# Side-chain swaps in a nanobody against an Lrp/AsnC domain

The starting design is a nanobody modelled against an Lrp/AsnC ligand binding domain-containing protein from a Candidatus Helarchaeota archaeon.

Target sequence: MPVAFILVKAEPDVISTLVNDAMFINEVTEAYSIAGPWDIIVKVVCQRFENVAKVVTEQILKLTGIKETLTLMAFQSGVAKSHRTDACEEASKFEQENQITELYRLCRTCYNLKNCEYGSRVIVFGP

Starting nanobody: QVQLVESGGGLVQAGGSLRLSCAASGYTPGILLSGWYRQAPGKERELVAGIDKIRDKLYYADSVKGRFTISRDNAKNTVYLQMNSLKPEDTAVYYCAAAVFDFGWKKYWGQGTQVTVSS

The two are predicted to dock like this:
């Protein structure tokens, strides 16, 4: 499924409001207030590339206080300096499909748990 | 790390009512944004109603205003959607979502519950 990161420049007094409002958009999975020339970064997961453009133009840009956006299409996710396995590919699919319980269940038995991006979250926060 | 379980879906006649429940478990201290979404056959998933506890603000889709009410029971970590005056076009799988703050916001989803409104 296509993944995009959308950088947002916004009026300073609405940044926290925008981060909250962005989280109600269906395709938005994560949002962060950030430092630097951009104020907010939003992660979007869509079924098709054309849906990313619609999310930006029809939903994100309609939020109050946005000055500018920059859409970064993602081609591949990286993993920490641990080797990749078929289980890591399956874990990525569960995350993209928002099946977090299945993600944690899969990762608990992984021999690479201590060195994996998913593993650190499973050890601390998984069921 | 947060698990959401929807309940309360089913088959109901047009004009009837249903109450959906979304129970949260796991690490829940940061749940301040909650929402109900729905996906009808052949359509994209859409926001139906939302709670922003930080701003004490509720959101409703225009198609459900006056008929649906979202609410939250903090003691039970449960979010509700009261659906009144149901119409066949409300037929969809209803999904609960909650956002947790953990160095940024991350959204979690339930598995969905089917609501079918017969004419």
């Amino acid at each position: 499924m296509p993944v995009a990161f959308i950088l947002v420049k916004a009026e300073p007094d609405v940044i926290s409001t925008l981060v909250n409002d962005a989280m109600f958009i269906n395709e938005v999975t994560e949002a962060y207030s950030i430092a630097g020339p951009w104020d907010i970064i939003v992660k979007v997961v869509c079924q098709r590339f054309e849906n990313v453009a619609k999310v930006v133009t029809e939903q994100i840009l309609k939020l109050t206080g946005i000055k500018e956006t920059l859409t970064l299409m993602a081609f591949q996710s990286g993993v920490a300096k641990s080797h990749r396995t078929d289980a890591c590919e399956e874990a990525s699919k569960f995350e993209q499909e928002n099946q977090i319980t299945e993600l944690y269940r899969l990762c608990r038995t992984c021999y690479n748990l201590k060195n994996c991006e998913y593993g650190s979250r499973v050890i601390v926060f998984g069921p | 790390q947060v698990q959401l379980v929807e309940s309360g879906g089913g088959l109901v006649q047009a004009g009837g009512s249903l109450r959906l429940s979304c129970a949260a478990s796991g690490y829940t201290p940061g749940i301040l944004l909650s929402g109900w979404y729905r996906q009808a056959p052949g359509k994209e998933r859409e926001l139906v109603a939302g709670i922003d506890k930080i701003r004490d603000k509720l959101y409703y889709a225009d198609s459900v205003k006056g008929r649906f009410t979202i609410s939250r029971d903090n003691a039970k970590n449960t979010v509700y959607l009261q659906m009144n005056s149901l119409k066949p076009e409300d037929t969809a799988v209803y999904y609960c979502a909650a956002a947790v703050f953990d160095f940024g916001w991350k959204k979690y989803w339930g598995q969905g519950t089917q609501v079918t409104v017969s004419s």

Numbering is sequential along each chain, not by an antibody scheme. The nanobody covers a target helix carrying Asn20, Asp21, Met23 and Phe24, the following loop, and a strand from Thr29 to Tyr32. Its CDR1, CDR2 and framework surround the helix and loop, while CDR3 forms backbone hydrogen bonds with the strand.

All structures and binding effects here are computed estimates that experiments would have to confirm. Each design is compared with the parent, the best design so far.

## Ser34 to Asn, Asp102 to Trp

How does the design fare with Asn34 in CDR1 and Trp102 in CDR3?

It is inferior by the score, with no reliable placement on the target. In the parent, Ser34 only grazes target Phe24 and Asp102 has no lasting contact. Both side chains grow, but those sparse contacts do not explain the result, and the parent stays.

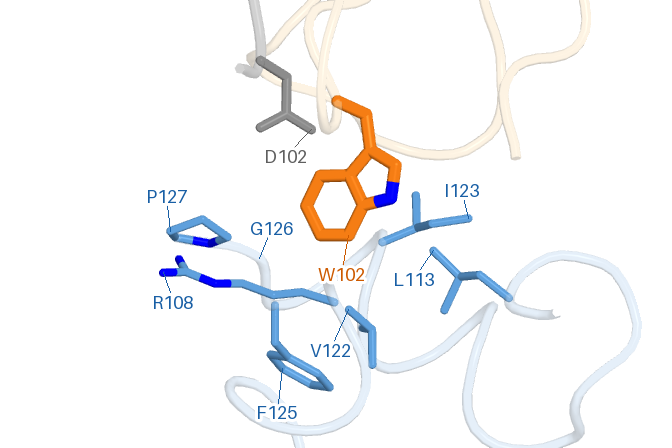
Asp102 to Trp near target Arg108, Leu113 and Phe125, with the old side chain gray, the new one orange and target residues blue. Each close-up shows one of several predicted models, with close polar atoms joined by dashes; the discussion ignores those that don't recur across predictions.

## Lys106 to Glu

What does reversing this CDR3 charge do?

The score marks the design as inferior, and its pose is uncertain. The parent's Lys106 rests against target Glu30, so the swap probably replaces a compatible charge with a repelling one. Lysine is kept.

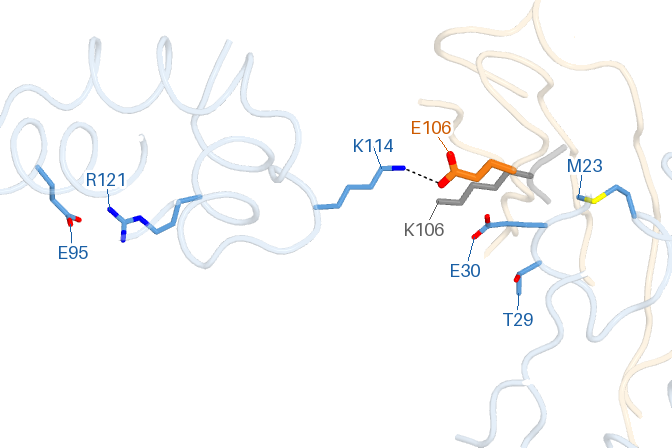
Lys106 to Glu, with target Met23, Thr29 and Glu30.

## Leu33 to Lys, Tyr59 to Phe

What follows from Lys33 in CDR1 and Phe59 in CDR2?

This design scores as inferior and is dropped, with no dependable pose. Leu33 nestles against target Asn20, Met23 and Phe24, a mostly greasy patch where a charge may be costly. Tyr59 lies against Phe24 and hydrogen-bonds to target Asp21 through a hydroxyl that phenylalanine lacks. Either swap could be responsible.

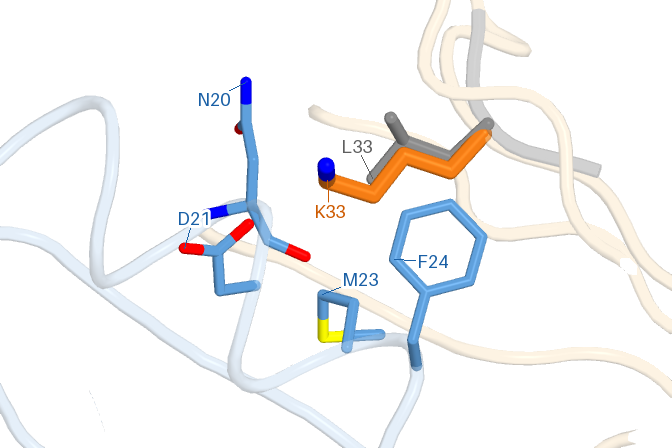
Leu33 to Lys, overlaid on the parent's pose, with target Asn20, Asp21, Met23 and Phe24.

## Ala99 to Asp

How does an acid at this CDR3 position compare?

By the score it is inferior, and the model cannot settle on a binding position. Ala99 lightly brushes target Met23. A carboxylate there would probably give up water without finding a polar partner, so alanine remains.

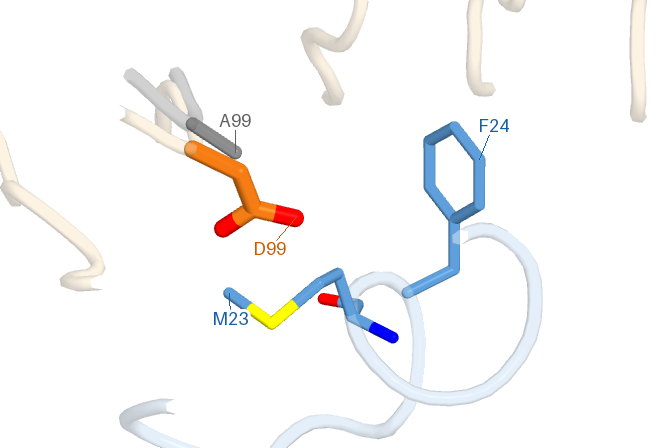
Ala99 to Asp, overlaid on the parent's pose, with target Met23 and Phe24.

## Arg55 to Tyr, Lys107 to Tyr

What happens with tyrosines at 55 in CDR2 and 107 in CDR3?

The result is inferior by the score and is set aside, its placement doubtful. Arg55 leans on target Thr17 and forms a salt bridge with Asp21. Lys107 hydrogen-bonds to the backbone of target Met23, Ile25 and Val28. Tyrosine can neither form a salt bridge nor feed several carbonyls as an ammonium group can, though the two effects cannot be separated.

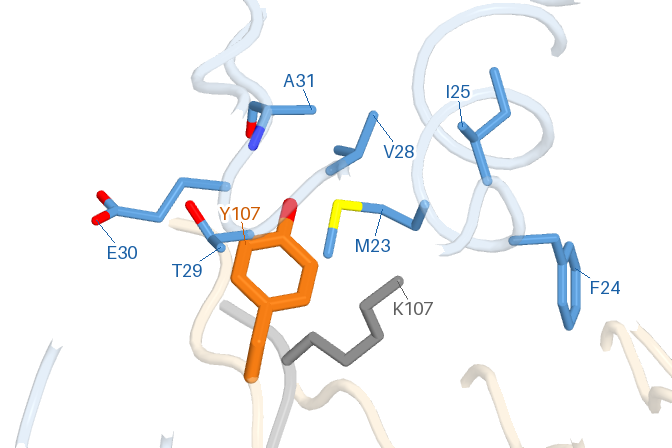
Lys107 to Tyr, overlaid on the parent's pose, with target Met23, Ile25, Val28 and Thr29.

## Ile51 to Gln, Phe103 to Gly

Where do Gln51 in CDR2 and Gly103 in CDR3 leave the design?

It is superior by the score and becomes the parent. Position 51 skims target Phe24 and position 103 skims target Tyr32, both before and after, so contacts do not explain the gain. Glycine might let CDR3 turn more easily, but neither swap can be credited alone.

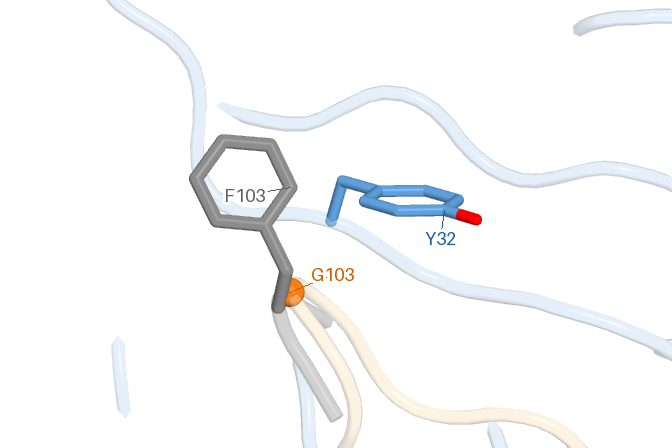
Phe103 to Gly, with target Tyr32.

## Gly104 to Met, Lys107 to Phe

How does CDR3 respond to Met104 together with Phe107?

The score puts this design down as far inferior, and no trustworthy pose emerges. Gly104 sits lightly beside target Ala31 and Tyr32, where a side chain may be hard to accommodate. Phenylalanine also cannot supply Lys107's side-chain hydrogen bonds to the target backbone. Either could matter, and neither swap is kept.

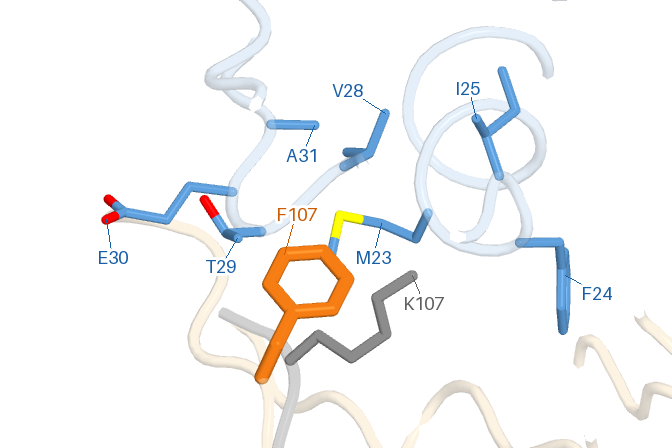
Lys107 to Phe, overlaid on the parent's pose, with target Met23, Ile25, Val28 and Thr29.

## Ile54 to Thr

What is the effect of threonine at this CDR2 position?

The design comes out superior by the score and takes over as parent. Isoleucine hardly reaches target Asn20, whereas threonine hydrogen-bonds to it, and the binder's Trp105 now packs against Asn20 too. Threonine keeps a branched shape while adding a hydroxyl, which appears to suit the target's amide.

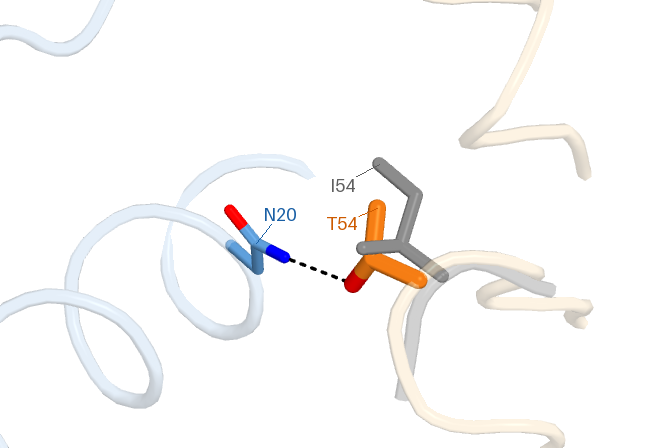
Ile54 to Thr, with target Asn20.

## Arg55 to Val, Lys107 to Val

How do valines at 55 and 107 perform?

They give a far inferior score and an unreliable pose, so the parent stands. Valine is short and nonpolar, unable to reproduce Arg55's salt bridge to target Asp21 or Lys107's reach to the target's carbonyls. As with the tyrosines, losing one or both positive groups is a likely cause.

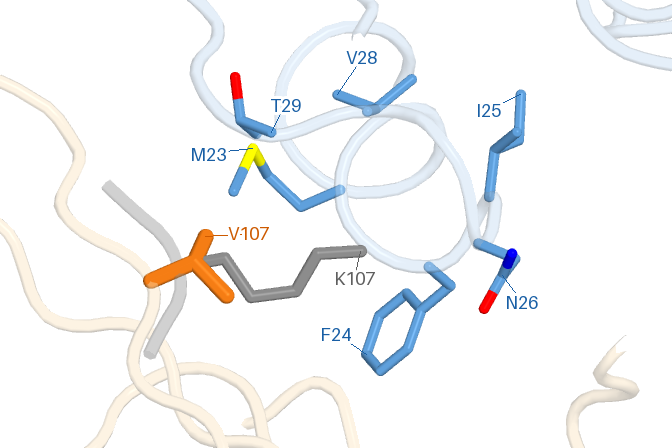
Lys107 to Val, overlaid on the parent's pose, with target Met23, Ile25, Val28 and Thr29.

## Leu33 to His, Gly103 to Ser

What comes of His33 in CDR1 with Ser103 in CDR3?

Far inferior by the score, this design has no convincing placement and is discarded. A polar, rigid histidine may fit target Met23 and Phe24 less well than leucine does. Serine could also restrict the loop near target Tyr32, although the starting design holds its pose with a much larger phenylalanine at 103.

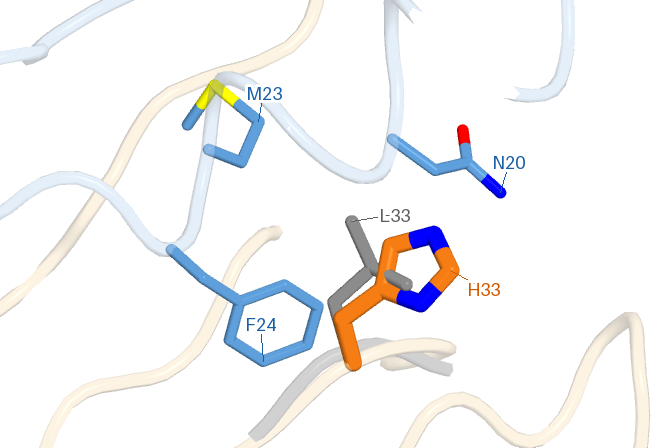
Leu33 to His, overlaid on the parent's pose, with target Asn20, Met23 and Phe24.

## Lys57 to Arg, Lys106 to Glu

How does the design rank with Arg57 in CDR2 and Glu106 in CDR3?

Its score is far inferior, and the nanobody shifts on the target. Lys57's faint contact with target Asp21 gives way to an arginine with no stable partner. Glu106 still lies against target Glu30, now setting two negative charges together. Repulsion fits the earlier single swap at 106, though Arg57 may contribute. Both lysines stay.

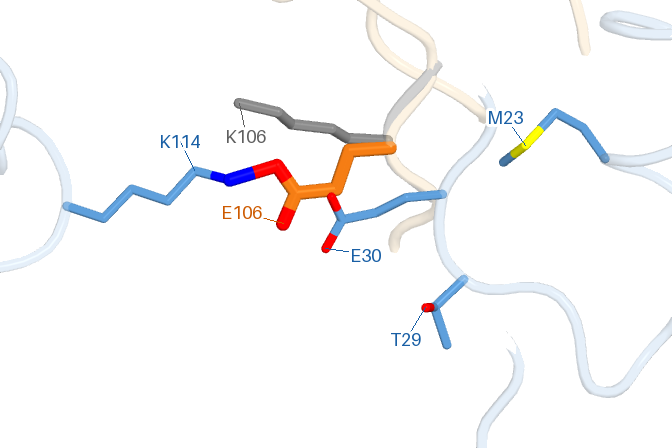
Lys106 to Glu, with the parent overlaid on the new pose, near target Thr29 and Glu30.

## Leu33 to Glu, Lys57 to Tyr

What do Glu33 in CDR1 and Tyr57 in CDR2 bring?

The score rates the pair far inferior, and the pose is unresolved. Glutamate would put a charge where leucine meets target Met23 and Phe24, while tyrosine removes a positive charge near target Asp21. The parent is retained. Three polar replacements for Leu33 now point the same way, though each comes with a second swap.

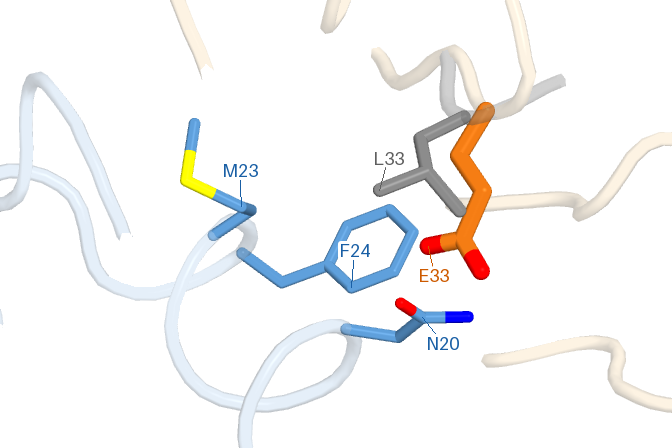
Leu33 to Glu, overlaid on the parent's pose, with target Asn20, Met23 and Phe24.

## Asp102 to Asn, Trp105 to Phe

What happens when CDR3 carries Asn102 and Phe105?

Judged by the score, this design is superior, and it becomes the parent. Phe105 gives up tryptophan's hydrogen bond to target Asn20, but packs against Val19 as well as Asn20 and Met23, and keeps the backbone bond to Ala31. The binder's Asp52 also settles against Asn20. The smaller ring may fit the helix better. Position 102 has no steady contact either way, but removing its charge could still help.

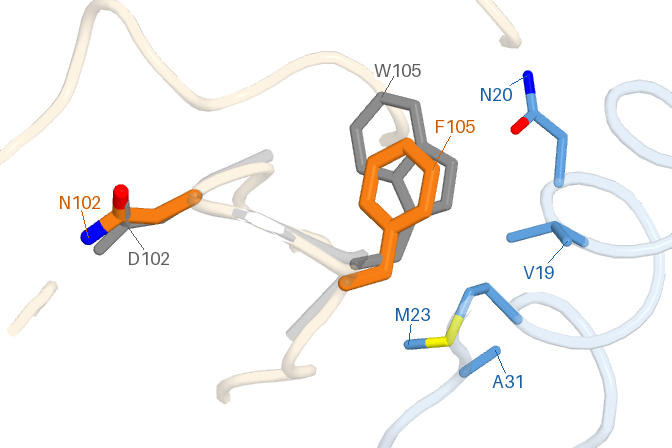
Trp105 to Phe and Asp102 to Asn, with target Val19, Asn20, Met23 and Ala31.

## Gly104 to Ser

How does serine at this CDR3 position compare?

It is far inferior by the score, with no secure pose, so glycine stays. Gly104 makes only light contact with target Ala31 and Tyr32, but adjoins Phe105, whose backbone bonds to Ala31. Serine, like methionine earlier, may crowd the strand or disfavor a backbone shape that glycine allows.

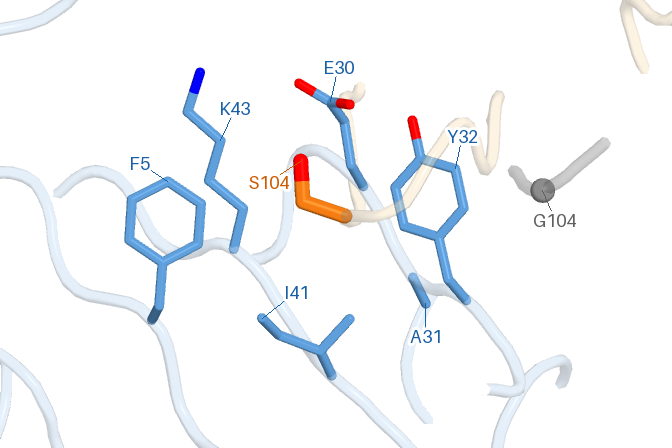
Gly104 to Ser, overlaid on the parent's pose, with target Glu30, Ala31 and Tyr32.

## Thr54 to Ile

What does isoleucine at 54 do in the current parent?

The design is far inferior by the score, and threonine is kept. The hydrogen bond to target Asn20 disappears, leaving a glancing contact, and the binder's Phe105 no longer packs against Asn20. This mirrors the opposite swap and suggests that Thr54 helps seat both loops on the helix.

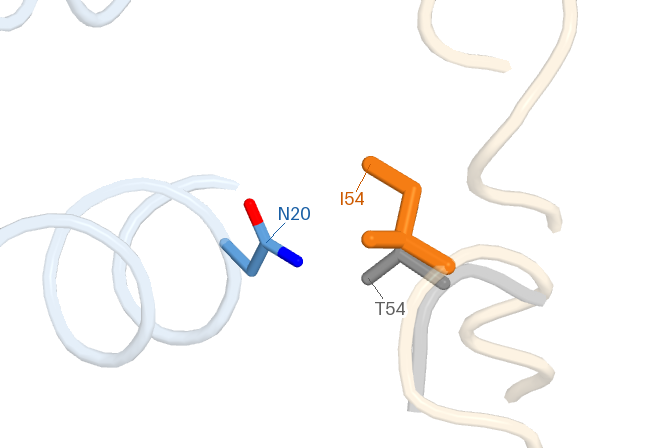
Thr54 to Ile, with target Asn20.

## What this target wants from a binder

The best design carries Gln51, Thr54, Asn102, Gly103 and Phe105. It is far superior to the start by the score, and its interface is predicted with confidence.

Final nanobody: QVQLVESGGGLVQAGGSLRLSCAASGYTPGILLSGWYRQAPGKERELVAGQDKTRDKLYYADSVKGRFTISRDNAKNTVYLQMNSLKPEDTAVYYCAAAVFNGGFKKYWGQGTQVTVSS

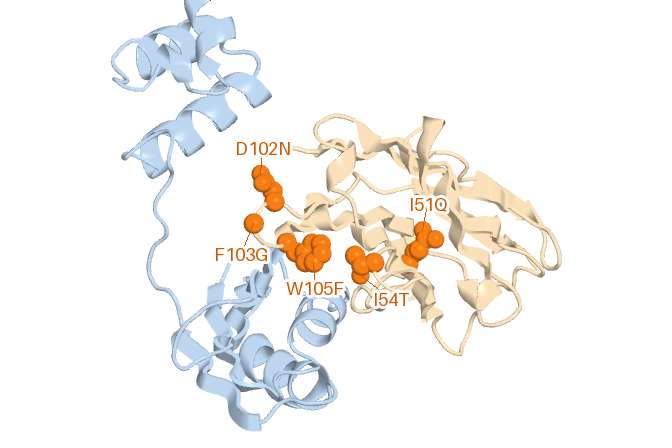
The final complex, with the target pale blue, the binder pale orange and side chains that differ from the start as orange spheres.

The predictions favor nonpolar binder side chains around target Met23 and Phe24: Leu33, Ala99 and Phe105, alongside framework Leu47. Framework Tyr37 and Arg45 add hydrogen bonds to the Phe24 backbone and Asn26, though these three framework positions are untested.

Polar target groups call for matched partners. The best-supported choice is binder Thr54 for target Asn20. The predictions also favor Lys106 beside target Glu30, Arg55 opposite Asp21, and Lys107 at the backbone carbonyls, although the last two are only ever swapped together with another residue.

Single swaps argue against an acid at 99 or 106, isoleucine at 54, and even a small side chain at 104. Paired swaps suggest, less firmly, avoiding polar residues at 33 and uncharged ones at 55 and 107.